The target is an anti-sigma regulatory factor (Ser/Thr protein kinase) from Marinobacterium.

Target sequence: MSDLSLSRGAERSLQIANRHSEIPRMSLWLEQALSDMGVPSAVRFKFDLSANEAVTNIIDYAFSDERGHQIDLQLTLAGGELSLEIIDDGRAFNPLEFEAEPIPVRLEDATPGGLGVKLIRHYMDRCDYRRKDDVNHLVLVCGL

Starting nanobody, numbered sequentially along the chain: EVQLVESGGGLVQAGGSLRLSCVASGITIDSPFGAWYRQPPGNERDWVATIFIIKTYEADSVKGRFTVSRDNAKNTLYLQMNSLEPEDTATYYCWDILKDIWGQGTLVTVSS

Predicted structure:
């Protein structure tokens, strides 16, 4: 009965500051955590891309002050579903309802966060947003 | 109206290299996104590589051998394929999420 439940894979967490410079650290953590859980590369890239876009939106739009805040990430593999919960204490803001900007005529004019919502919705099987006790909870889900 | 056209496929010996190109025909808008997929004979279409702005992702089976890139001035997506193996034999497709369109594909055959 040596199985995946012994695992490297049930749950992993990370806390990052609300700064864009933290996003590479999140990506490294996510790649290692998903690899350790045995998640195929075809699914791993979907989560990294989606997490990057969601967290970029949160950093850009959920905080109205200049004080340090933190964003919590929790990755869970259960029942053949992989879920990433992203938690922030910013103002009520659903990064999935951020309206995408028109695709720019020139690439240098791109606004990554705007296109990112379209990508998140394409790659994830389910996306849920809730505001509870002055905290935002975003959950991104993909089946294996 | 808008079509994606892949080119650069062909027959190559194992260990060789090819560079695939994907260009939009007709009027198009610059896109920061590009993806390559492949369909081996008799199999389903598999993800190969993705580029979004400057960040790239490659499937484990091709990592270190294939490189996705984009020439923004030419609106052309590339796949550089090195150290080719017979298992890389497939029809290669590019895909654009904004228009949700696929190219018609370019065949790559890697002989042993």
């Amino acid at each position: 009965m040596s199985d995946l439940s012994l695992s490297r894979g049930a749950e992993r967490s990370l806390q990052i500051a609300n700064r864009h410079s933290e996003i590479p650290r999140m990506s490294l953590w996510l790649e290692q955590a998903l690899s350790d859980m045995g998640v195929p590369s075809a699914v791993r890239f979907k989560f990294d891309l989606s997490a990057n876009e969601a967290v970029t939106n949160i950093i850009d739009y959920a905080f109205s002050d200049e004080r340090g805040h933190q964003i919590d990430l929790q990755l869970t593999l259960a029942g053949g579903e992989l879920s990433l919960e992203i938690i922030d204490d910013g103002r009520a803001f659903n990064p999935l309802e951020f309206e995408a900007e028109p695709i720019p005529v020139r690439l240098e004019d791109a606004t990554p966060g705007g296109l990112g919502v379209k990508l998140i919705r394409h790659y994830m099987d389910r996306c849920d947003y809730r505001r509870k006790d002055d905290v935002n909870h975003l959950v991104l889900v993909c089946g294996l | 109206e808008v079509q994606l056209v892949e080119s650069g496929g062909g027959l190559v010996q194992a260990g060789g290299s090819l560079r695939l190109s994907c260009v939009a025909s007709g009027i198009t808008i610059d896109s920061p996104f590009g993806a390559w997929y492949r369909q081996p004979p008799g199999n389903e279409r598999d993800w190969v590589a993705t580029i979004f702005i400057i960040k790239t992702y490659e499937a484990d089976s091709v990592k270190g051998r294939f490189t996705v890139s984009r020439d923004n001035a030419k609106n052309t997506l590339y796949l550089q394929m090195n150290s080719l193996e017979p298992e890389d034999t497939a029809t290669y497709y590019c895909w654009d999420i904004l228009k949700d369109i696929w190219g018609q594909g370019t065949l790559v055959t890697v002989s042993s």

All structures and outcomes here are model predictions, so experiments might show something different.

What happens when Y57, in the binder's CDR2, is given the replacement Y57V? The variant is a much poorer predicted binder than the starting design. The tyrosine lies against the target's helical residues F45, D48 and L49 and hydrogen-bonds to D48. With valine, no reliable binding arrangement emerges, probably because this short side chain offers neither the ring's broad surface nor its hydroxyl.

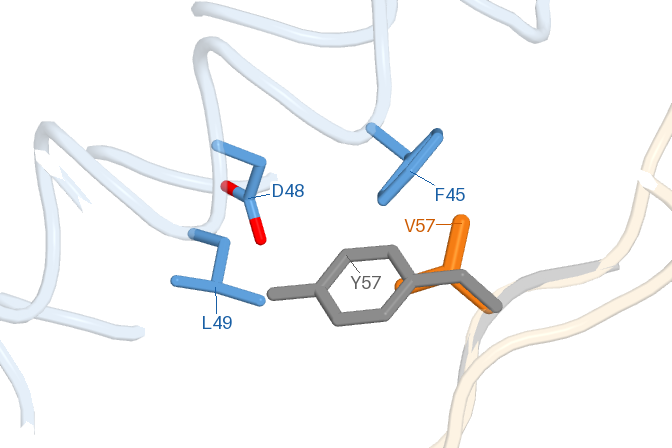
Y57V laid onto the earlier pose, with the old side chain gray, the new one orange and target residues F45, D48 and L49 blue. The close-ups each come from a single predicted structure, whose polar contacts are dashed; only those that persist from model to model count as bonds in the text.

How does the starting design respond to P32T in CDR1 together with W95L in CDR3? It becomes a much poorer predicted binder. Threonine keeps the proline's contact with target L115 but loses L107, and leucine does not maintain the tryptophan's contact with target H122. The binder also shifts, bringing its I53 against target A110 and taking its F52 off target L115. Either replacement could be responsible.

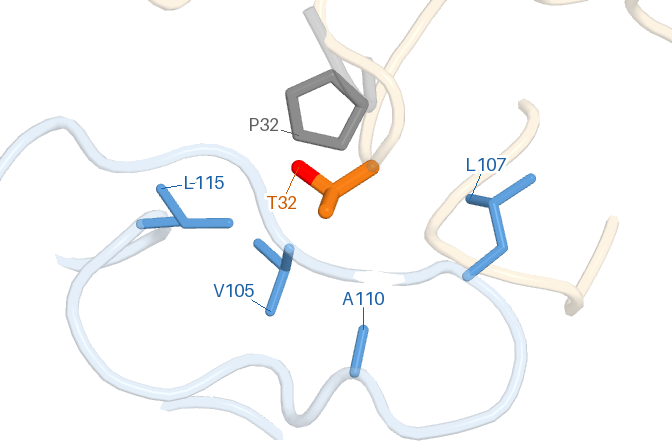
P32T with target residues V105, L107, A110 and L115.

What if leucine goes into both CDR1 and CDR2, as F33L and K55L? Predicted binding is far poorer. In the starting design, F33 rests on target L119, while K55 hydrogen-bonds to target S27 and forms a salt bridge with target D48. Leucine can supply neither polar interaction, but the variant cannot be placed on the target with confidence, and the two effects cannot be separated here.

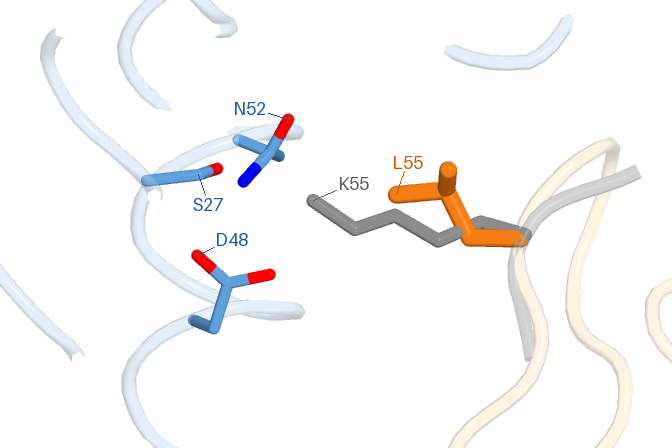
K55L laid onto the earlier pose, with target residues S27, D48 and N52.

What does adding a hydroxyl to the binder's F33, through F33Y, do? It gives a poorer predicted binder. Tyrosine keeps the contact with target L119 and also touches and hydrogen-bonds to target Y123, so the contacts do not explain the loss. One possibility is that removing the hydroxyl from water costs more than the new bond repays.

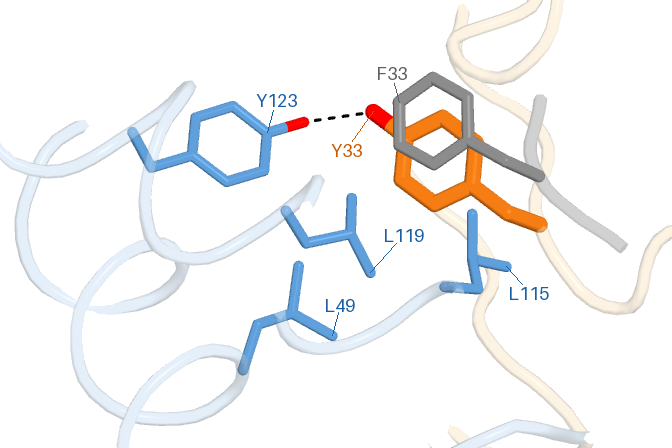
F33Y with target residues L49, L115, L119 and Y123.

How does a negative charge in CDR3, introduced by L98E, fare? This variant is a better predicted binder and becomes the running best. Glutamate still lies against target L115, as leucine did, and the residue gains a backbone hydrogen bond with target K118. An acidic group may also suit the neighbourhood of that lysine, although no salt bridge appears.

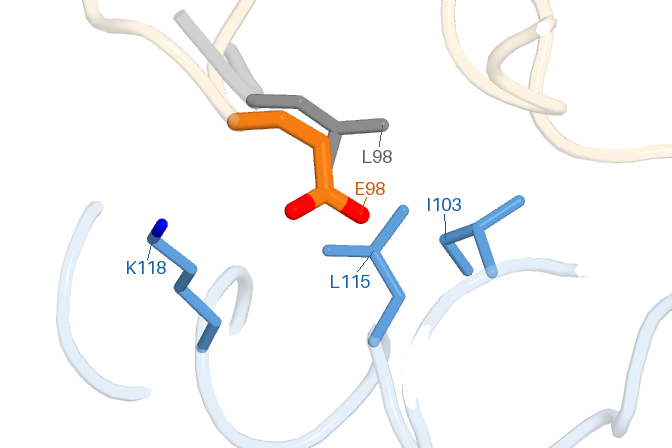
L98E with target residues I103, L115 and K118.

With E98 carried forward, what comes of the CDR1 replacements D30N and P32I? The result is a poorer predicted binder than the running best. D30 only grazes target P104 and V105, and asparagine is just as marginal near target I103 and L115. Isoleucine extends the proline's contact with target L115 to L107 and A110. The added contact does not explain the decline, which might reflect the lost charge or an altered loop shape.

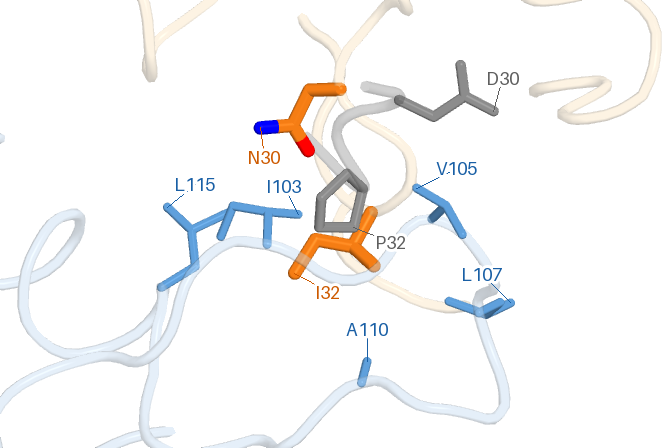
P32I and D30N with target residues I103, V105, L107, A110 and L115.

What about S31D in CDR1 combined with Y57M in CDR2? This pair makes a much poorer predicted binder. S31 merely brushes target L115, whereas Y57 covers target F45, D48 and L49, and the variant finds no dependable placement. Losing the ring and its hydrogen bond is the likelier cause, given Y57V, though the aspartate may contribute.

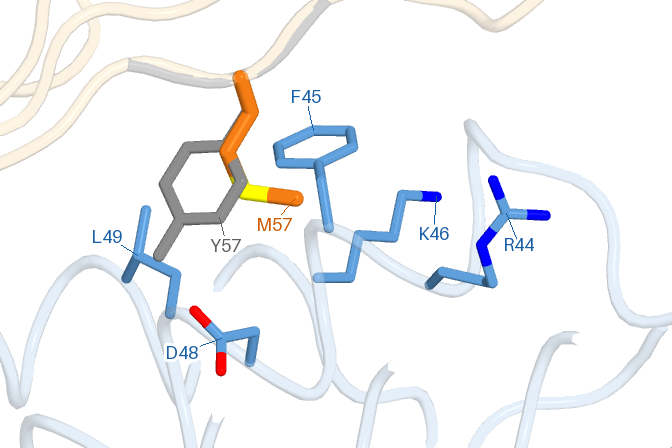
Y57M laid onto the earlier pose, with target residues R44, F45, K46, D48 and L49.

Suppose CDR2 takes F52L and A59L: how does the design compare? It is a far poorer predicted binder. F52 spans target L49, E53, L115 and L119, and leucine retains only L49. Position 59 skims target S41 with either side chain. Binder T50 also loses target F45, and binder I97 loses target H122, suggesting that the ring may help seat the wider interface.

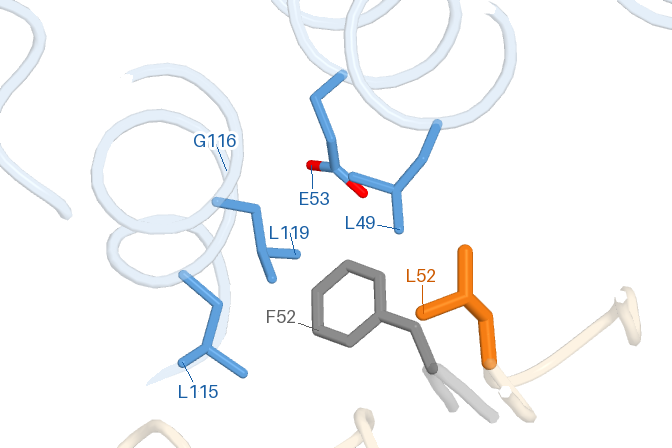
F52L with target residues L49, E53, L115, G116 and L119.

What follows from D30G in CDR1 along with E98L, which restores the original CDR3 leucine? Predicted binding is much poorer. Glycine makes only a glancing contact with target L107. L98 lies against target L115 and K118 but lacks the backbone hydrogen bond to K118. That agrees with the earlier preference for glutamate, although a more flexible CDR1 could also matter.

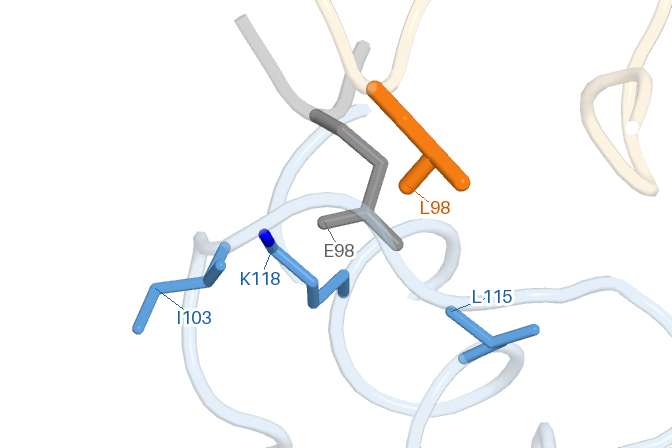
E98L with target residues I103, L115 and K118.

What if the aromatic ring moves one place along CDR1, through P32Y and F33S? The variant is a much poorer predicted binder. Y32 reaches target I103 and L107 as well as L115, but S33 hardly reaches target L119. In CDR3, I97 loses its packing against target K118, and E98 against target L115. A ring at 32 apparently cannot stand in for the one at 33.

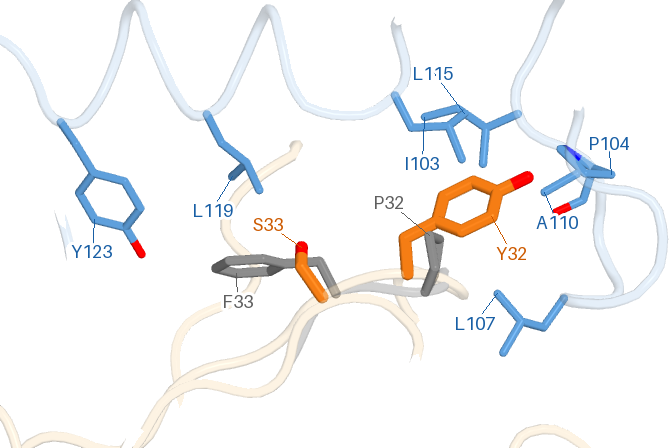
P32Y and F33S with target residues including I103, L107, L115 and L119.

How do S31R and F33L, both in CDR1, work together? They yield a far poorer predicted binder. Arginine finds no lasting partner where serine lightly touched target L115. Leucine keeps the contact with target L119 and adds Y123, so the contacts alone give no clear reason for so large a drop.

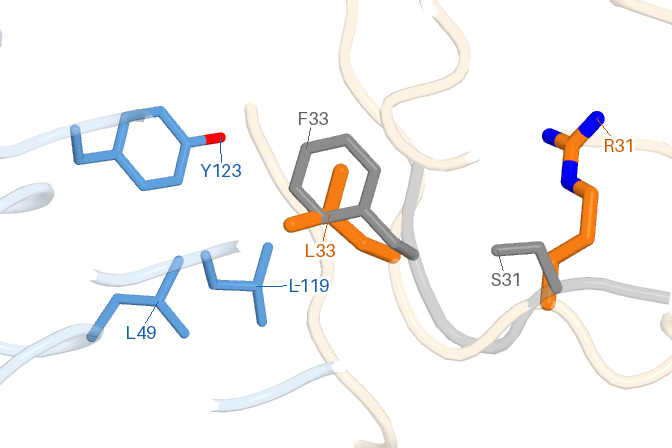
F33L and S31R, with the old binder laid onto the new pose beside target residues L49, L119 and Y123.

What does the CDR2 replacement K55L do on its own? It is enough to make a much poorer predicted binder. The hydrogen bond to target S27 and the salt bridge to target D48 disappear, and leucine makes no stable contact in exchange. Binder D60 also loses its backbone hydrogen bond with target S41, and binder I97 comes off target H122. This polar patch seems to need the lysine's charged tip.

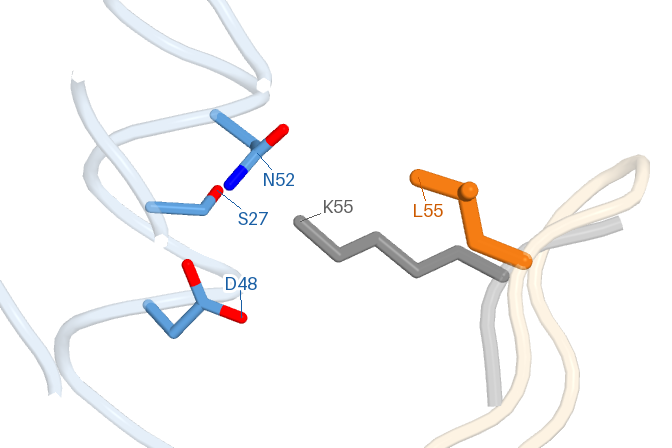
K55L with target residues S27, D48 and N52.

And what of its CDR2 neighbour, changed by T56I? This too is a much poorer predicted binder. Neither threonine nor isoleucine holds a contact with the target, so the contacts offer no explanation. Because the residue sits between the binder's K55 and Y57, it may influence how the loop presents them.

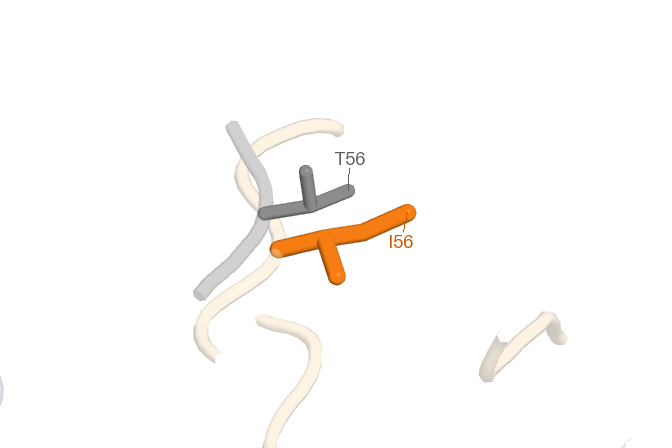
T56I, with no target residue close enough to be drawn.

What happens when CDR2 receives both F52V and Y57V? A far poorer predicted binder results. The original rings together cover target F45, D48, L49, E53, L115 and L119, and without them no convincing complex is modelled. Valine is hydrophobic but probably too short to cover this surface, in line with Y57V alone.

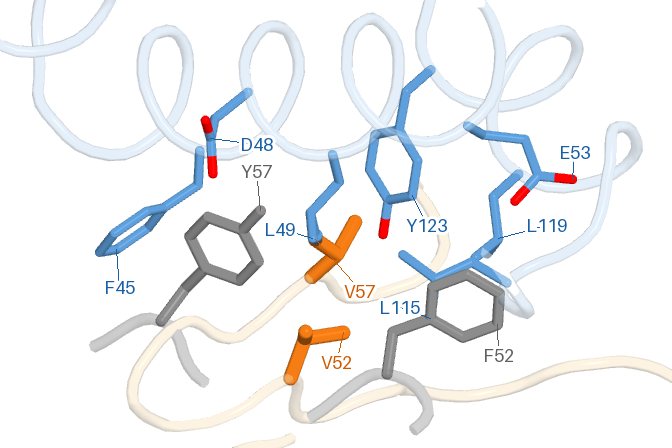
F52V and Y57V with target residues including F45, D48, L49, E53, L115 and L119.

How does the design fare with F33I in CDR1 and F52M in CDR2? Its predicted binding is much poorer. Both phenylalanines meet target L119, with F52 also reaching target L49, E53 and L115, while the variant has no well-defined position on the target. Both new side chains are nonpolar, which suggests that ring shape and size matter beyond hydrophobicity.

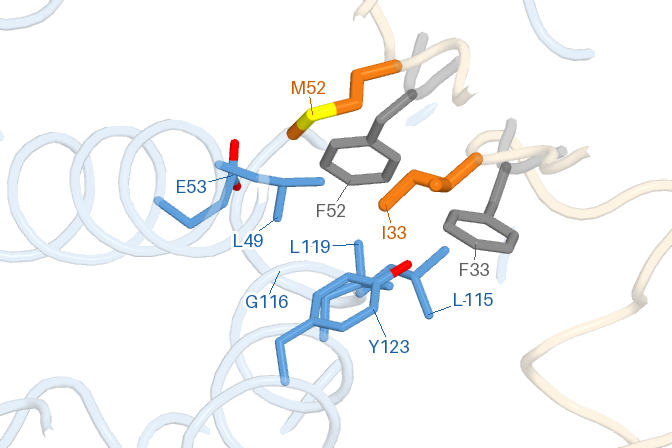
F52M and F33I laid onto the earlier pose, with target residues including L49, E53, L115 and L119.

What is the effect of D30L in CDR1 with W95Q in CDR3? The pair gives a much poorer predicted binder. L30 loses the aspartate's faint contact with target P104 and V105, and Q95 only skims target H122, where tryptophan rested. Binder E98 trades target L115 for I103 and a salt bridge with K118, binder F33 gains target L115, and binder I97 stops packing against target K118. The gains apparently fail to offset the losses, but neither replacement can be singled out.

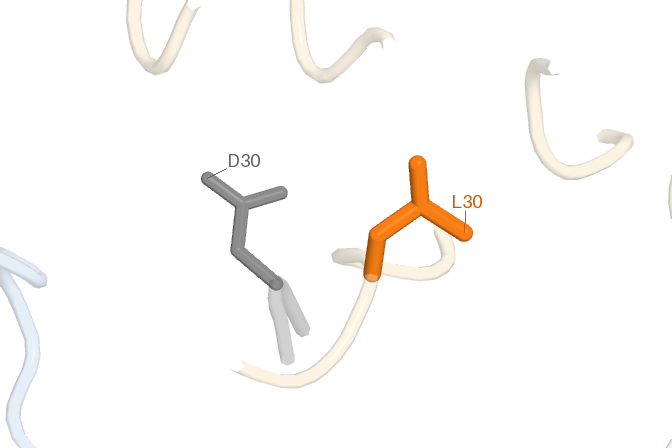
D30L, with the old binder laid onto the new pose and no target residue close enough to be drawn.

What does F33L do as the only change to the running best? Even alone, it makes a much poorer predicted binder. Leucine touches target L119 and Y123, but its neighbours rearrange. Binder F52 and E98 come off target L115 and binder I97 loses its packing on target K118, although E98 now lies against that lysine and forms a salt bridge with it. The phenyl ring may therefore support the packing around it.

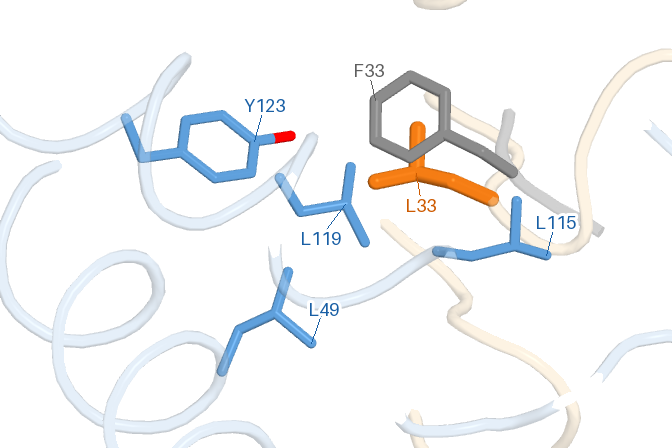
F33L with target residues L49, L115, L119 and Y123.

What comes of pairing P32G in CDR1 with D100E in CDR3? The variant is a better predicted binder and becomes the running best. Glycine gives up the proline's contact with target L115. D100 had no persistent partner, whereas E100 lies along target K118 and forms a salt bridge with it. Glutamate's extra methylene plausibly brings the charge within reach, but glycine may also help by relaxing CDR1, so the credit belongs to the pair.

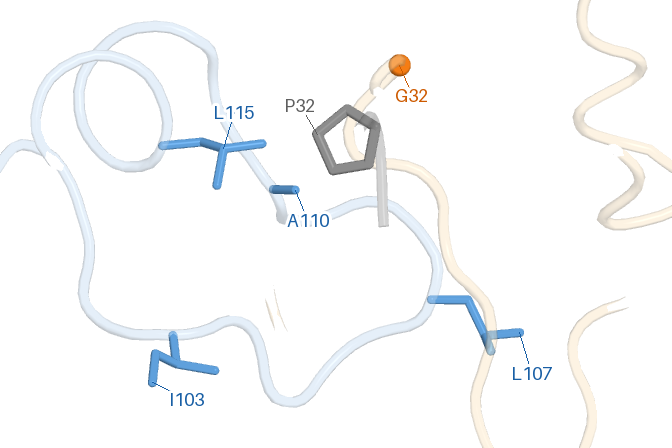
P32G with target residues I103, L107, A110 and L115.

The best design overall carries P32G, L98E and D100E. It is a much better predicted binder than the start, and its interface is modelled with confidence.

Final sequence: EVQLVESGGGLVQAGGSLRLSCVASGITIDSGFGAWYRQPPGNERDWVATIFIIKTYEADSVKGRFTVSRDNAKNTLYLQMNSLEPEDTATYYCWDIEKEIWGQGTLVTVSS

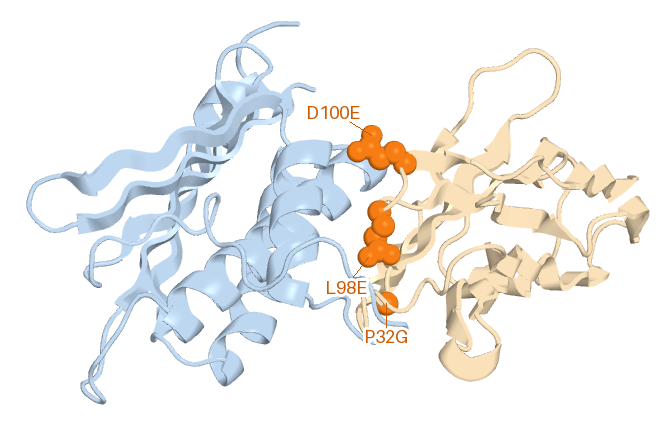
The whole final complex, with the target pale blue, the binder pale orange and the side chains that differ from the start as orange spheres.

Against this target, the predictions favor an aromatic core on the helices: binder F33 on target L119, binder F52 across target L49, E53, L115 and L119, and binder Y57 on target F45, D48 and L49, with hydrogen bonds to D48 and the backbone of L49. The binder's W47 and T50 add packing on target F45, and its D60 pairs with target R44, although these positions were never varied.

Around that core, the predictions favor complementary charges with enough reach. Lysine at binder position 55 serves target S27 and D48, while glutamates at binder positions 98 and 100 engage target K118. Beside them, the binder's nonpolar I97 lies against target K118, L119 and H122. Binder position 32 can be glycine and make no contact, at least alongside E100.

The predictions argue against smaller or nonaromatic side chains at binder positions 33, 52 and 57, tyrosine at 33, leucine at 55 and isoleucine at 56. They also lean toward keeping the binder's D30 and W95, although these, like F52, were changed only in pairs. Extra contacts alone are a poor guide, since several variants gain them and still come out as poorer predicted binders.